# Varying a minibinder against a Halorussus DUF7344 protein

Target, a DUF7344 domain-containing protein from Halorussus: MSLTDEGDSRSLTPDTAFDLLGDGERRRALAALREFDDAVSLDRLAEATAARLEGTTPDDVATDQCERTAAMLHHAHLPRLEDADVVSYDPMSGEVELTEVGEELDPYFEVMEEYRESVPSE

Starting minibinder, 69 residues: PSRVIRELRRLLKRFGRDEYRRILMEGGFSRDFANFAILVLEDAELAEAMYQAFPEYFRRLLRVLEARA

This is the structural model for those sequences.
Amino acid sequence: MSLTDEGDSRSLTPDTAFDLLGDGERRRALAALREFDDAVSLDRLAEATAARLEGTTPDDVATDQCERTAAMLHHAHLPRLEDADVVSYDPMSGEVELTEVGEELDPYFEVMEEYRESVPSE
Amino acid sequence: PSRVIRELRRLLKRFGRDEYRRILMEGGFSRDFANFAILVLEDAELAEAMYQAFPEYFRRLLRVLEARA
Repeated sequence: MSLTDEGDSRSLTPDTAFDLLGDGERRRALAALREFDDAVSLDRLAEATAARLEGTTPDDVATDQCERTAAMLHHAHLPRLEDADVVSYDPMSGEVELTEVGEELDPYFEVMEEYRESVPSE
Repeated sequence: PSRVIRELRRLLKRFGRDEYRRILMEGGFSRDFANFAILVLEDAELAEAMYQAFPEYFRRLLRVLEARA
């Protein structure tokens, strides 16, 4: 809604959304964040992200994979998401939280998951 | 399915992922944007749903791909 005066620089444009969702690891980190109600630790987010990448549960993800995922989140994905105002990330505490701007990704995730199952082609 | 999605998917099958991404990037889209577009277009039902929600972006994709096809 680039024409409305109610918006500010925090709204997520579709250009930005497509760009943020284009990396498979970053997309899965966002999907995982949407499942937490509160801020989550980097390590817990990394475990959930790695589980989604592997198609398994968090308990079954190897420790070294969780560590690699945590490093990628810390060095690449969370800074990119924070630059877009999609997450709040405090590297000192290790806490990550989806922002209100990040919640604007919900329609994209809902279409990707529910539309494939719930809307018949008829 | 919509005409735009039908044509985008036809060109994806014709070029393959790598060439499709290259064409989109030469047309001004980021690599990540192109990757997401390809991900969506590989599933016909998802592509149609995304087109209904965000039609201008798929029309832009089609213009770029048709210019290079």

The target's site was largely helical, with a hydrophobic surface formed by Pro14, Phe18, Leu21, Pro107, Tyr108, Val111, Met112 and Tyr115. Nearby lay Gly22 and the charged Asp15, Asp19, Asp23, Arg26, Arg27 and Arg80. The binder faced this site with helices 3, 4 and 5 and adjoining loops.

All structures here were predicted, and all binding outcomes were computed from them rather than measured. Each variant was made from, and compared with, the baseline, meaning the best design up to that point.

## S30A + A49V

Predicted binding after S30A + A49V was worse than that of the starting baseline. The binder's loop residue Ser30 had hydrogen-bonded to target Asp19, while Ala49 in helix 4 had rested against target Tyr115. Alanine lacks serine's hydroxyl, and branched valine may have crowded its neighbors. The variant could not be placed reliably on the target, and neither mutation could be blamed alone.

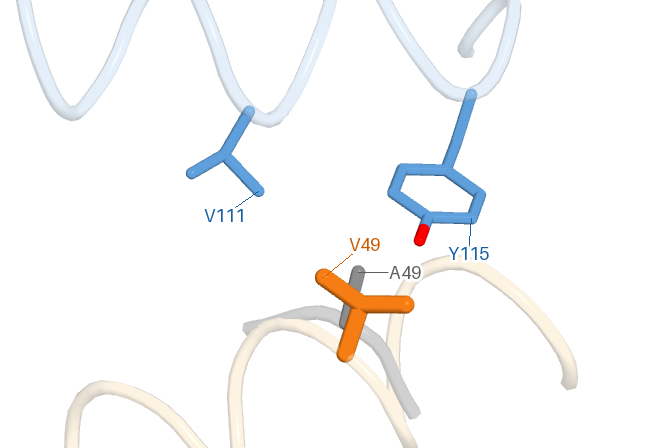
A49V beside target Val111 and Tyr115, with the old side chain gray, the new one orange and target residues blue. Here and below, any dashes link polar atoms that lie close in one sampled model; only those that persist from model to model count as bonds in the text.

## F36E + Y57N

The F36E + Y57N variant was predicted to bind about as tightly as the baseline, which was retained. In binder helix 3, Phe36 had covered target Phe18, Leu21 and Met112, whereas Glu36 lay against Gly22 and the like-charged Asp23. In helix 5, Tyr57 had contacted target Pro14 and Asp15, whereas Asn57 hydrogen-bonded to Asp15 and touched Phe18.

The binder shifted, giving up contacts with target Asp19 while helix 4 gained others with target Met112 and Tyr115. This rearrangement may have offset the loss of both aromatic rings.

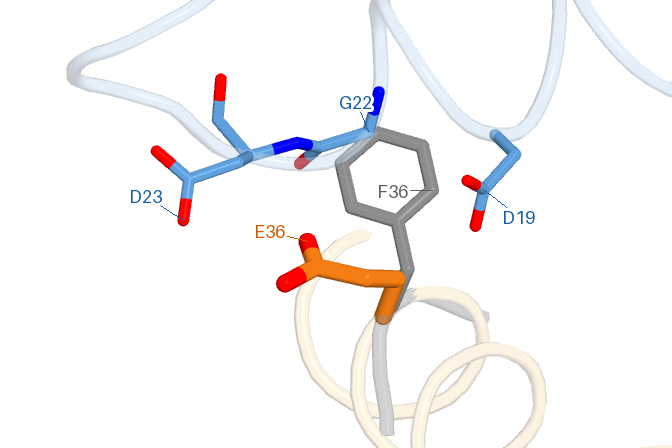
F36E near target Asp19, Gly22 and Asp23, with the old binder laid onto the new pose.

## F36W + A49M

F36W + A49M was expected to weaken the complex greatly. Both mutations enlarged binder side chains that already touched the target, Phe36 at the patch around Phe18 and Ala49 at Tyr115. No dependable arrangement emerged, so overcrowding at either position was only a plausible explanation.

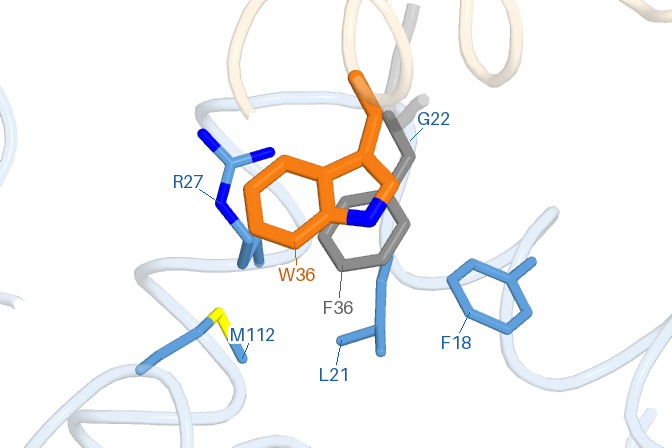
F36W among target Phe18, Leu21, Gly22, Arg27 and Met112.

## D32L

The computed effect of D32L on binding was unfavorable. Asp32, in binder helix 3, had mixed surroundings: it pressed against target Asp19 and Gly22 and formed salt bridges with Arg26 and Arg80, yet sat close to the negative charges of Asp19 and Asp23. Leucine would remove the repulsion, but it would also occupy this polar spot without forming salt bridges. That may have been the cost, although the variant's pose was uncertain.

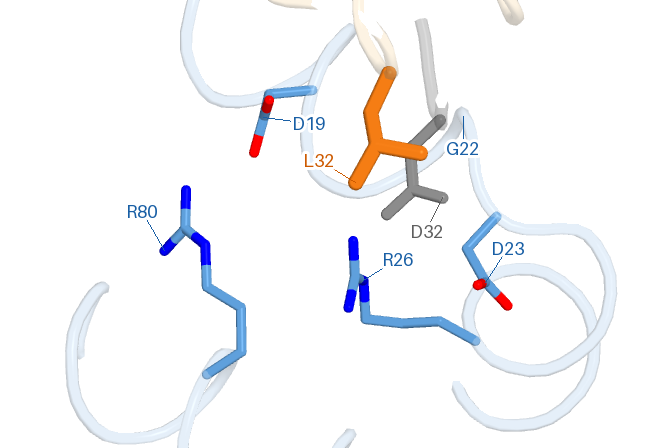
D32L beside target Asp19, Gly22, Asp23, Arg26 and Arg80.

## M50N

M50N severely undermined the modelled interaction. Met50 in binder helix 4 had nestled against target Phe18 and Val111, and the variant had no convincing pose. Shorter, polar asparagine probably could not fill that hydrophobic space, and burying an amide without hydrogen-bond partners is generally costly.

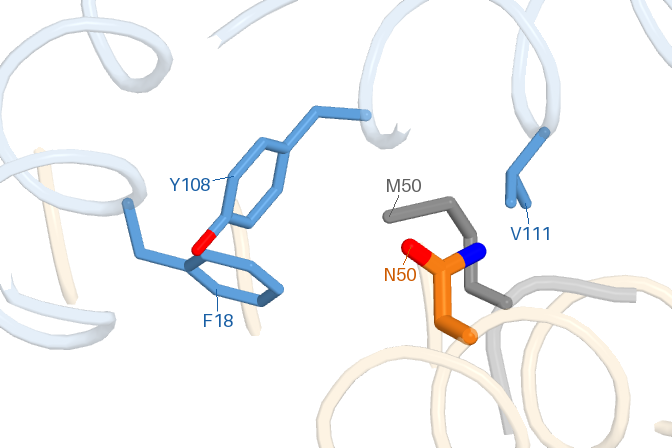
M50N near target Phe18, Tyr108 and Val111.

## D32N + L39P

The D32N + L39P variant's predicted affinity decreased. Asparagine lacked the charge behind binder Asp32's salt bridges to target Arg26 and Arg80. Binder Leu39 had only grazed target Arg27, but proline, which cannot donate a backbone hydrogen bond, may have distorted helix 3. The new contacts were unresolved, and either mutation could have been responsible.

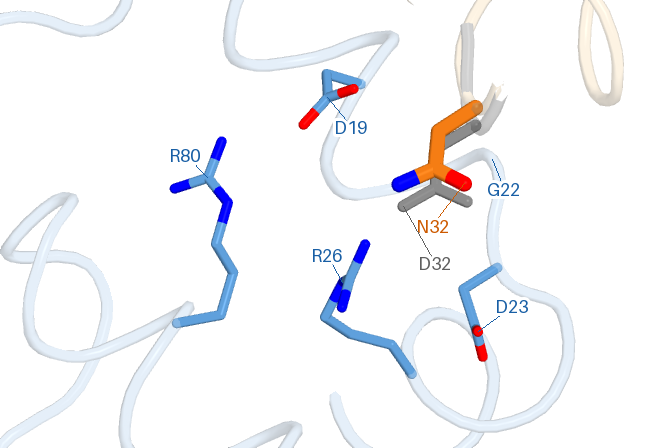
D32N beside target Asp19, Gly22, Asp23, Arg26 and Arg80.

## E45R

Predicted binding after E45R was on par with the baseline. Glu45 in binder helix 4 had scarcely reached target Tyr115, while Arg45 lay against it. The closer contact brought no evident advantage, and Glu45 stayed.

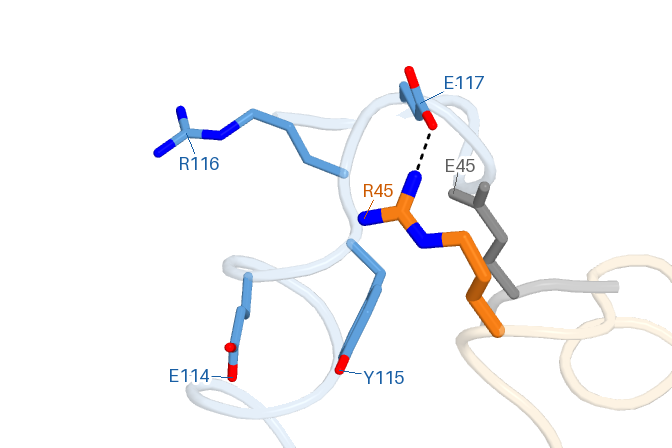
E45R near target Glu114, Tyr115, Arg116 and Glu117.

## F36V

The modelled F36V complex was far less tight than the baseline. Binder Phe36 had spanned target Phe18, Leu21 and Met112, and with valine there was no trustworthy placement. This single mutation suggested that hydrophobicity alone was insufficient: holding that patch seemed to require the ring's reach and shape.

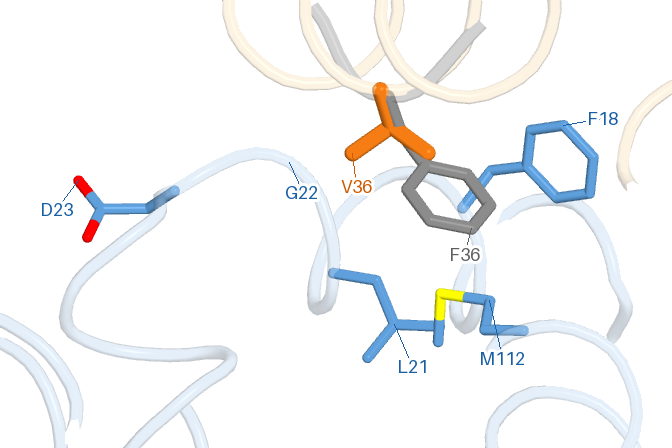
F36V laid onto the earlier design's pose, near target Phe18, Leu21, Gly22, Asp23 and Met112.

## N35D

N35D was expected to weaken the complex. Position 35 in binder helix 3 only brushed target Gly22 both before and after, but binder Asp32 lost its salt bridge to target Arg80. A second negative charge one helical turn from Asp32 may have disturbed the local balance of charges.

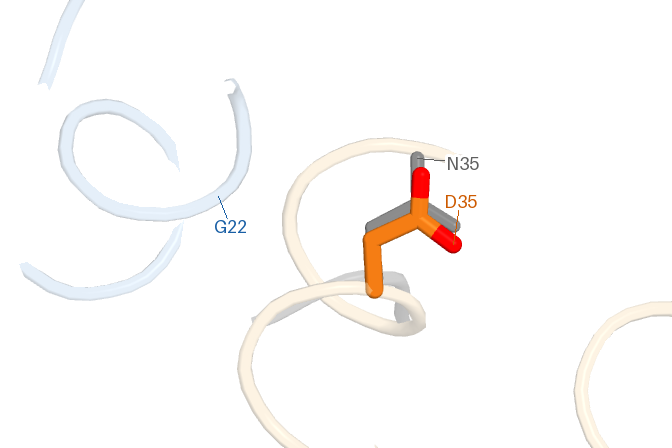
N35D beside target Gly22.

## D32Y

The computed effect of D32Y was strongly unfavorable. Tyrosine could not reproduce binder Asp32's salt bridges with target Arg26 and Arg80, and no clear binding geometry emerged. That it fared worse than leucine was consistent with limited room against target Asp19 and Gly22.

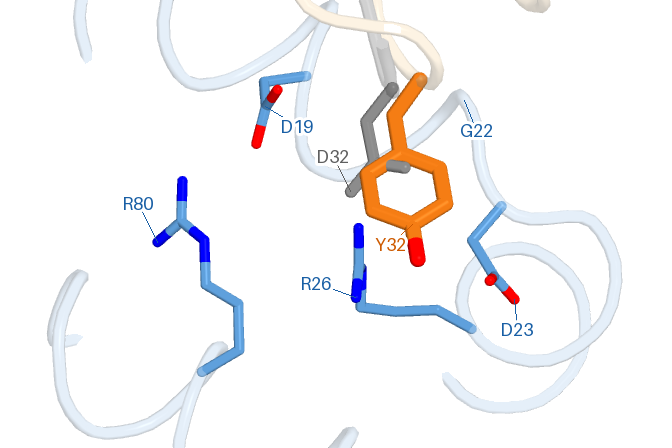
D32Y beside target Asp19, Gly22, Asp23, Arg26 and Arg80.

## A53L + F54H

With A53L + F54H, the predicted interaction was greatly reinforced, and this variant replaced the starting design as the baseline. Ala53 in binder helix 4 had made no consistent contact, whereas Leu53 reached target Pro107 and Tyr108. In the adjoining loop, Phe54 had leaned on target Tyr108. His54 kept that contact, added a hydrogen bond to the same residue and also met target Pro14.

Leucine's longer reach and histidine's polar ring plausibly outweighed the loss of binder Met50's contact with target Phe18. Their separate contributions remained unknown.

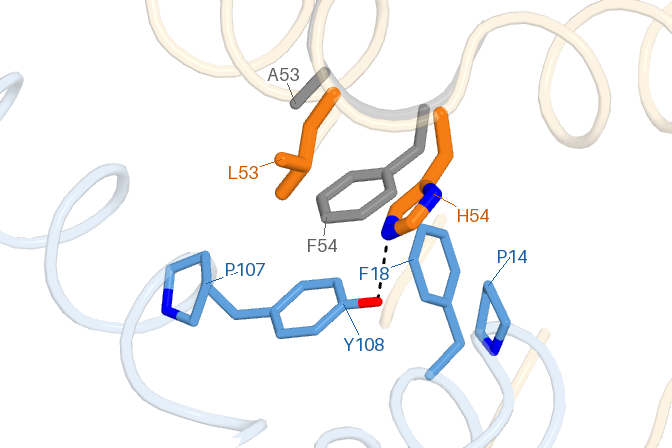
A53L and F54H with target Pro14, Phe18, Pro107 and Tyr108.

## D32G

The D32G variant's predicted affinity increased, and the mutation was carried forward. In the baseline, binder Asp32 had a salt bridge only to target Arg26 while still sitting near the like charges of Asp19 and Asp23. Gly32 merely skimmed target Phe18, Asp19 and Gly22, and binder Asn35 now settled against Gly22.

Leucine, asparagine and tyrosine had also removed the charge, though in the starting background. Glycine may have differed by relieving both repulsion and crowding, letting helix 3 sit closer.

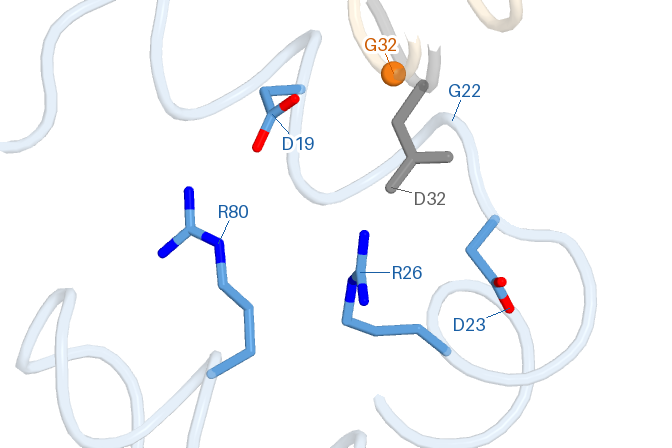
D32G beside target Asp19, Gly22, Asp23, Arg26 and Arg80.

## F33A + L46I

Predicted binding after F33A + L46I was better than that of the baseline, and both mutations were kept. In binder helix 3, Phe33 had touched target Asp15 and Phe18, while Ala33 retained only Phe18. In helix 4, Leu46 had contacted target Val111 and Met112, while Ile46 contacted Val111 and Tyr115.

Elsewhere, binder Phe36, Ala37 and Ala49 gained contacts with target Arg27, Phe18 and Val111, respectively, and binder Leu53 lost target Tyr108. The benefit may have come from a better overall fit and could not be assigned to either mutation.

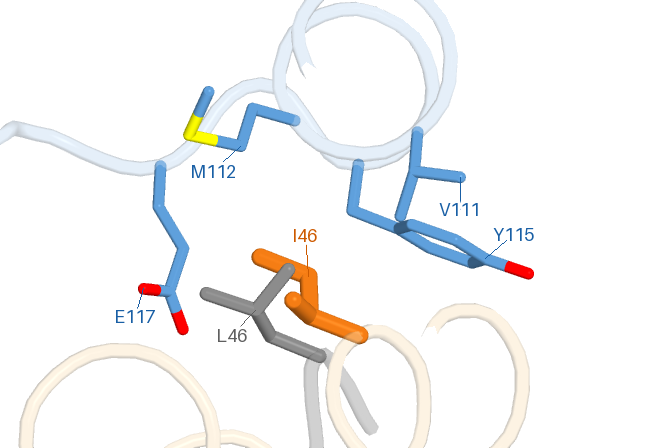
L46I near target Val111, Met112, Tyr115 and Glu117.

## F36V on the updated baseline

Here too, the F36V variant was predicted to bind far less tightly than its baseline. Binder Val36 still touched target Phe18 and Leu21 but missed Arg27 and Met112, which phenylalanine had reached. Binder Ala37 and Ile46 also lost their contacts with target Phe18 and Val111, respectively. A new hydrogen bond from binder Asn35 to the target's Gly22 backbone apparently did not compensate, nor did binder Met50's return to target Phe18.

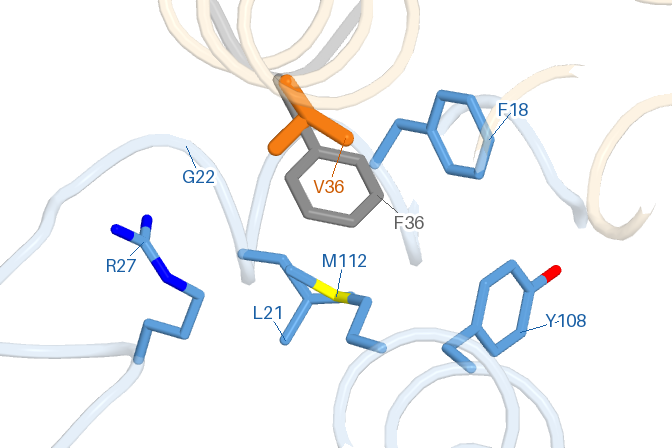
F36V among target Phe18, Leu21, Gly22, Arg27, Tyr108 and Met112.

## F36N + R60N

F36N + R60N was expected to weaken the complex sharply. Binder Asn36 touched target Phe18 and Asp19, giving up Leu21, Arg27 and Met112. In helix 5, Arg60 had formed a salt bridge with target Asp15, while Asn60 found no lasting partner.

The binder moved, losing contacts made by its Ser30, Ala33 and Asn35 and gaining others, including a salt bridge from its Asp43 to target Arg27. Unlike the shift with F36E + Y57N, this one seemed not to repay the losses. The cost of R60N alone was unknown.

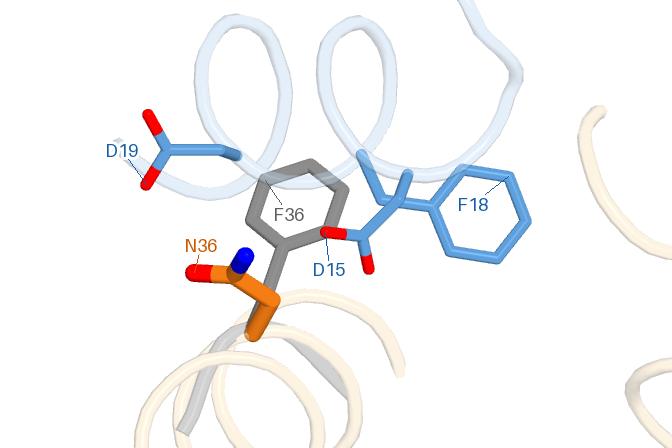
F36N near target Asp15, Phe18 and Asp19, with the old binder laid onto the new pose.

## N35L

The N35L variant's predicted affinity was roughly maintained, and the baseline stood. Binder Asn35 had rested on target Gly22, which Leu35 hardly touched. That contact by itself therefore seemed to contribute little.

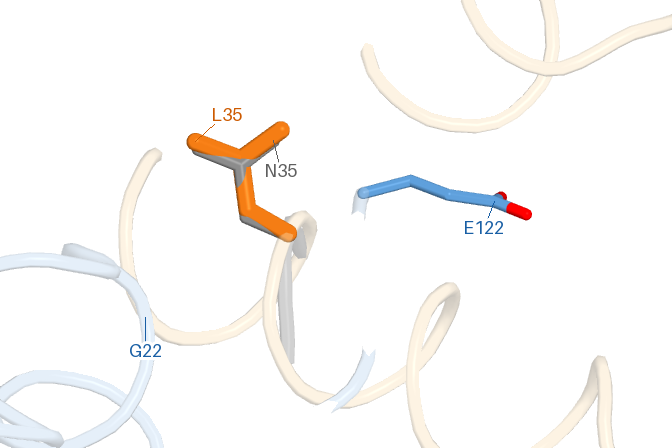
N35L with target Gly22 and Glu122.

## The final design and what the target favored

The best design carried D32G + F33A + L46I + A53L + F54H. It was predicted to bind far better than the start, with a confidently modelled interface.

Final sequence: PSRVIRELRRLLKRFGRDEYRRILMEGGFSRGAANFAILVLEDAEIAEAMYQLHPEYFRRLLRVLEARA

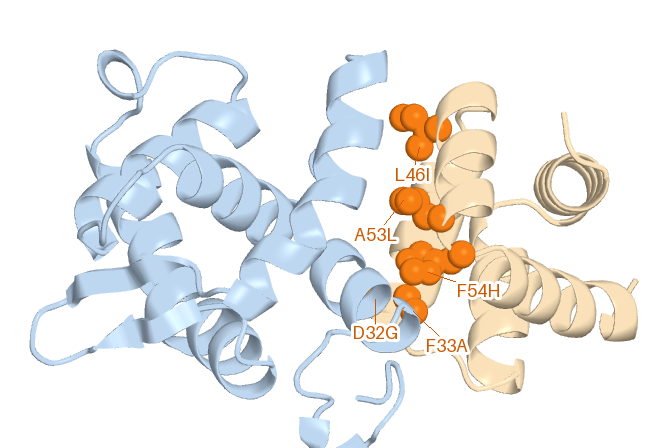
The whole final complex, with the target pale blue, the binder pale orange and side chains that differ from the start as orange spheres.

The predictions favored a hydrophobic center built on binder Phe36, spanning target Phe18, Leu21, Arg27 and Met112, and binder Met50, against target Tyr108 and Val111. The binder's small Ala33 and Ala37 and aromatic Tyr57 and Phe58 surrounded target Phe18, while its Ile46 and Ala49 covered target Val111. Toward target Pro107 and Tyr108, the preferred pairing was an aliphatic leucine at 53 and a hydrogen-bonding histidine at 54. Polar links ran from binder Ser30 to target Asp19 and from binder Arg60 to target Asp15, although neither was tested alone.

Glycine was favored at binder position 32, while leucine at 35 and arginine at 45 made little difference. The predictions argued against bulky side chains at 32, a negative charge at 35, valine at 36 and a short polar residue at 50. Paired mutations gave less direct warnings against enlarging positions 36 and 49 or placing proline in helix 3.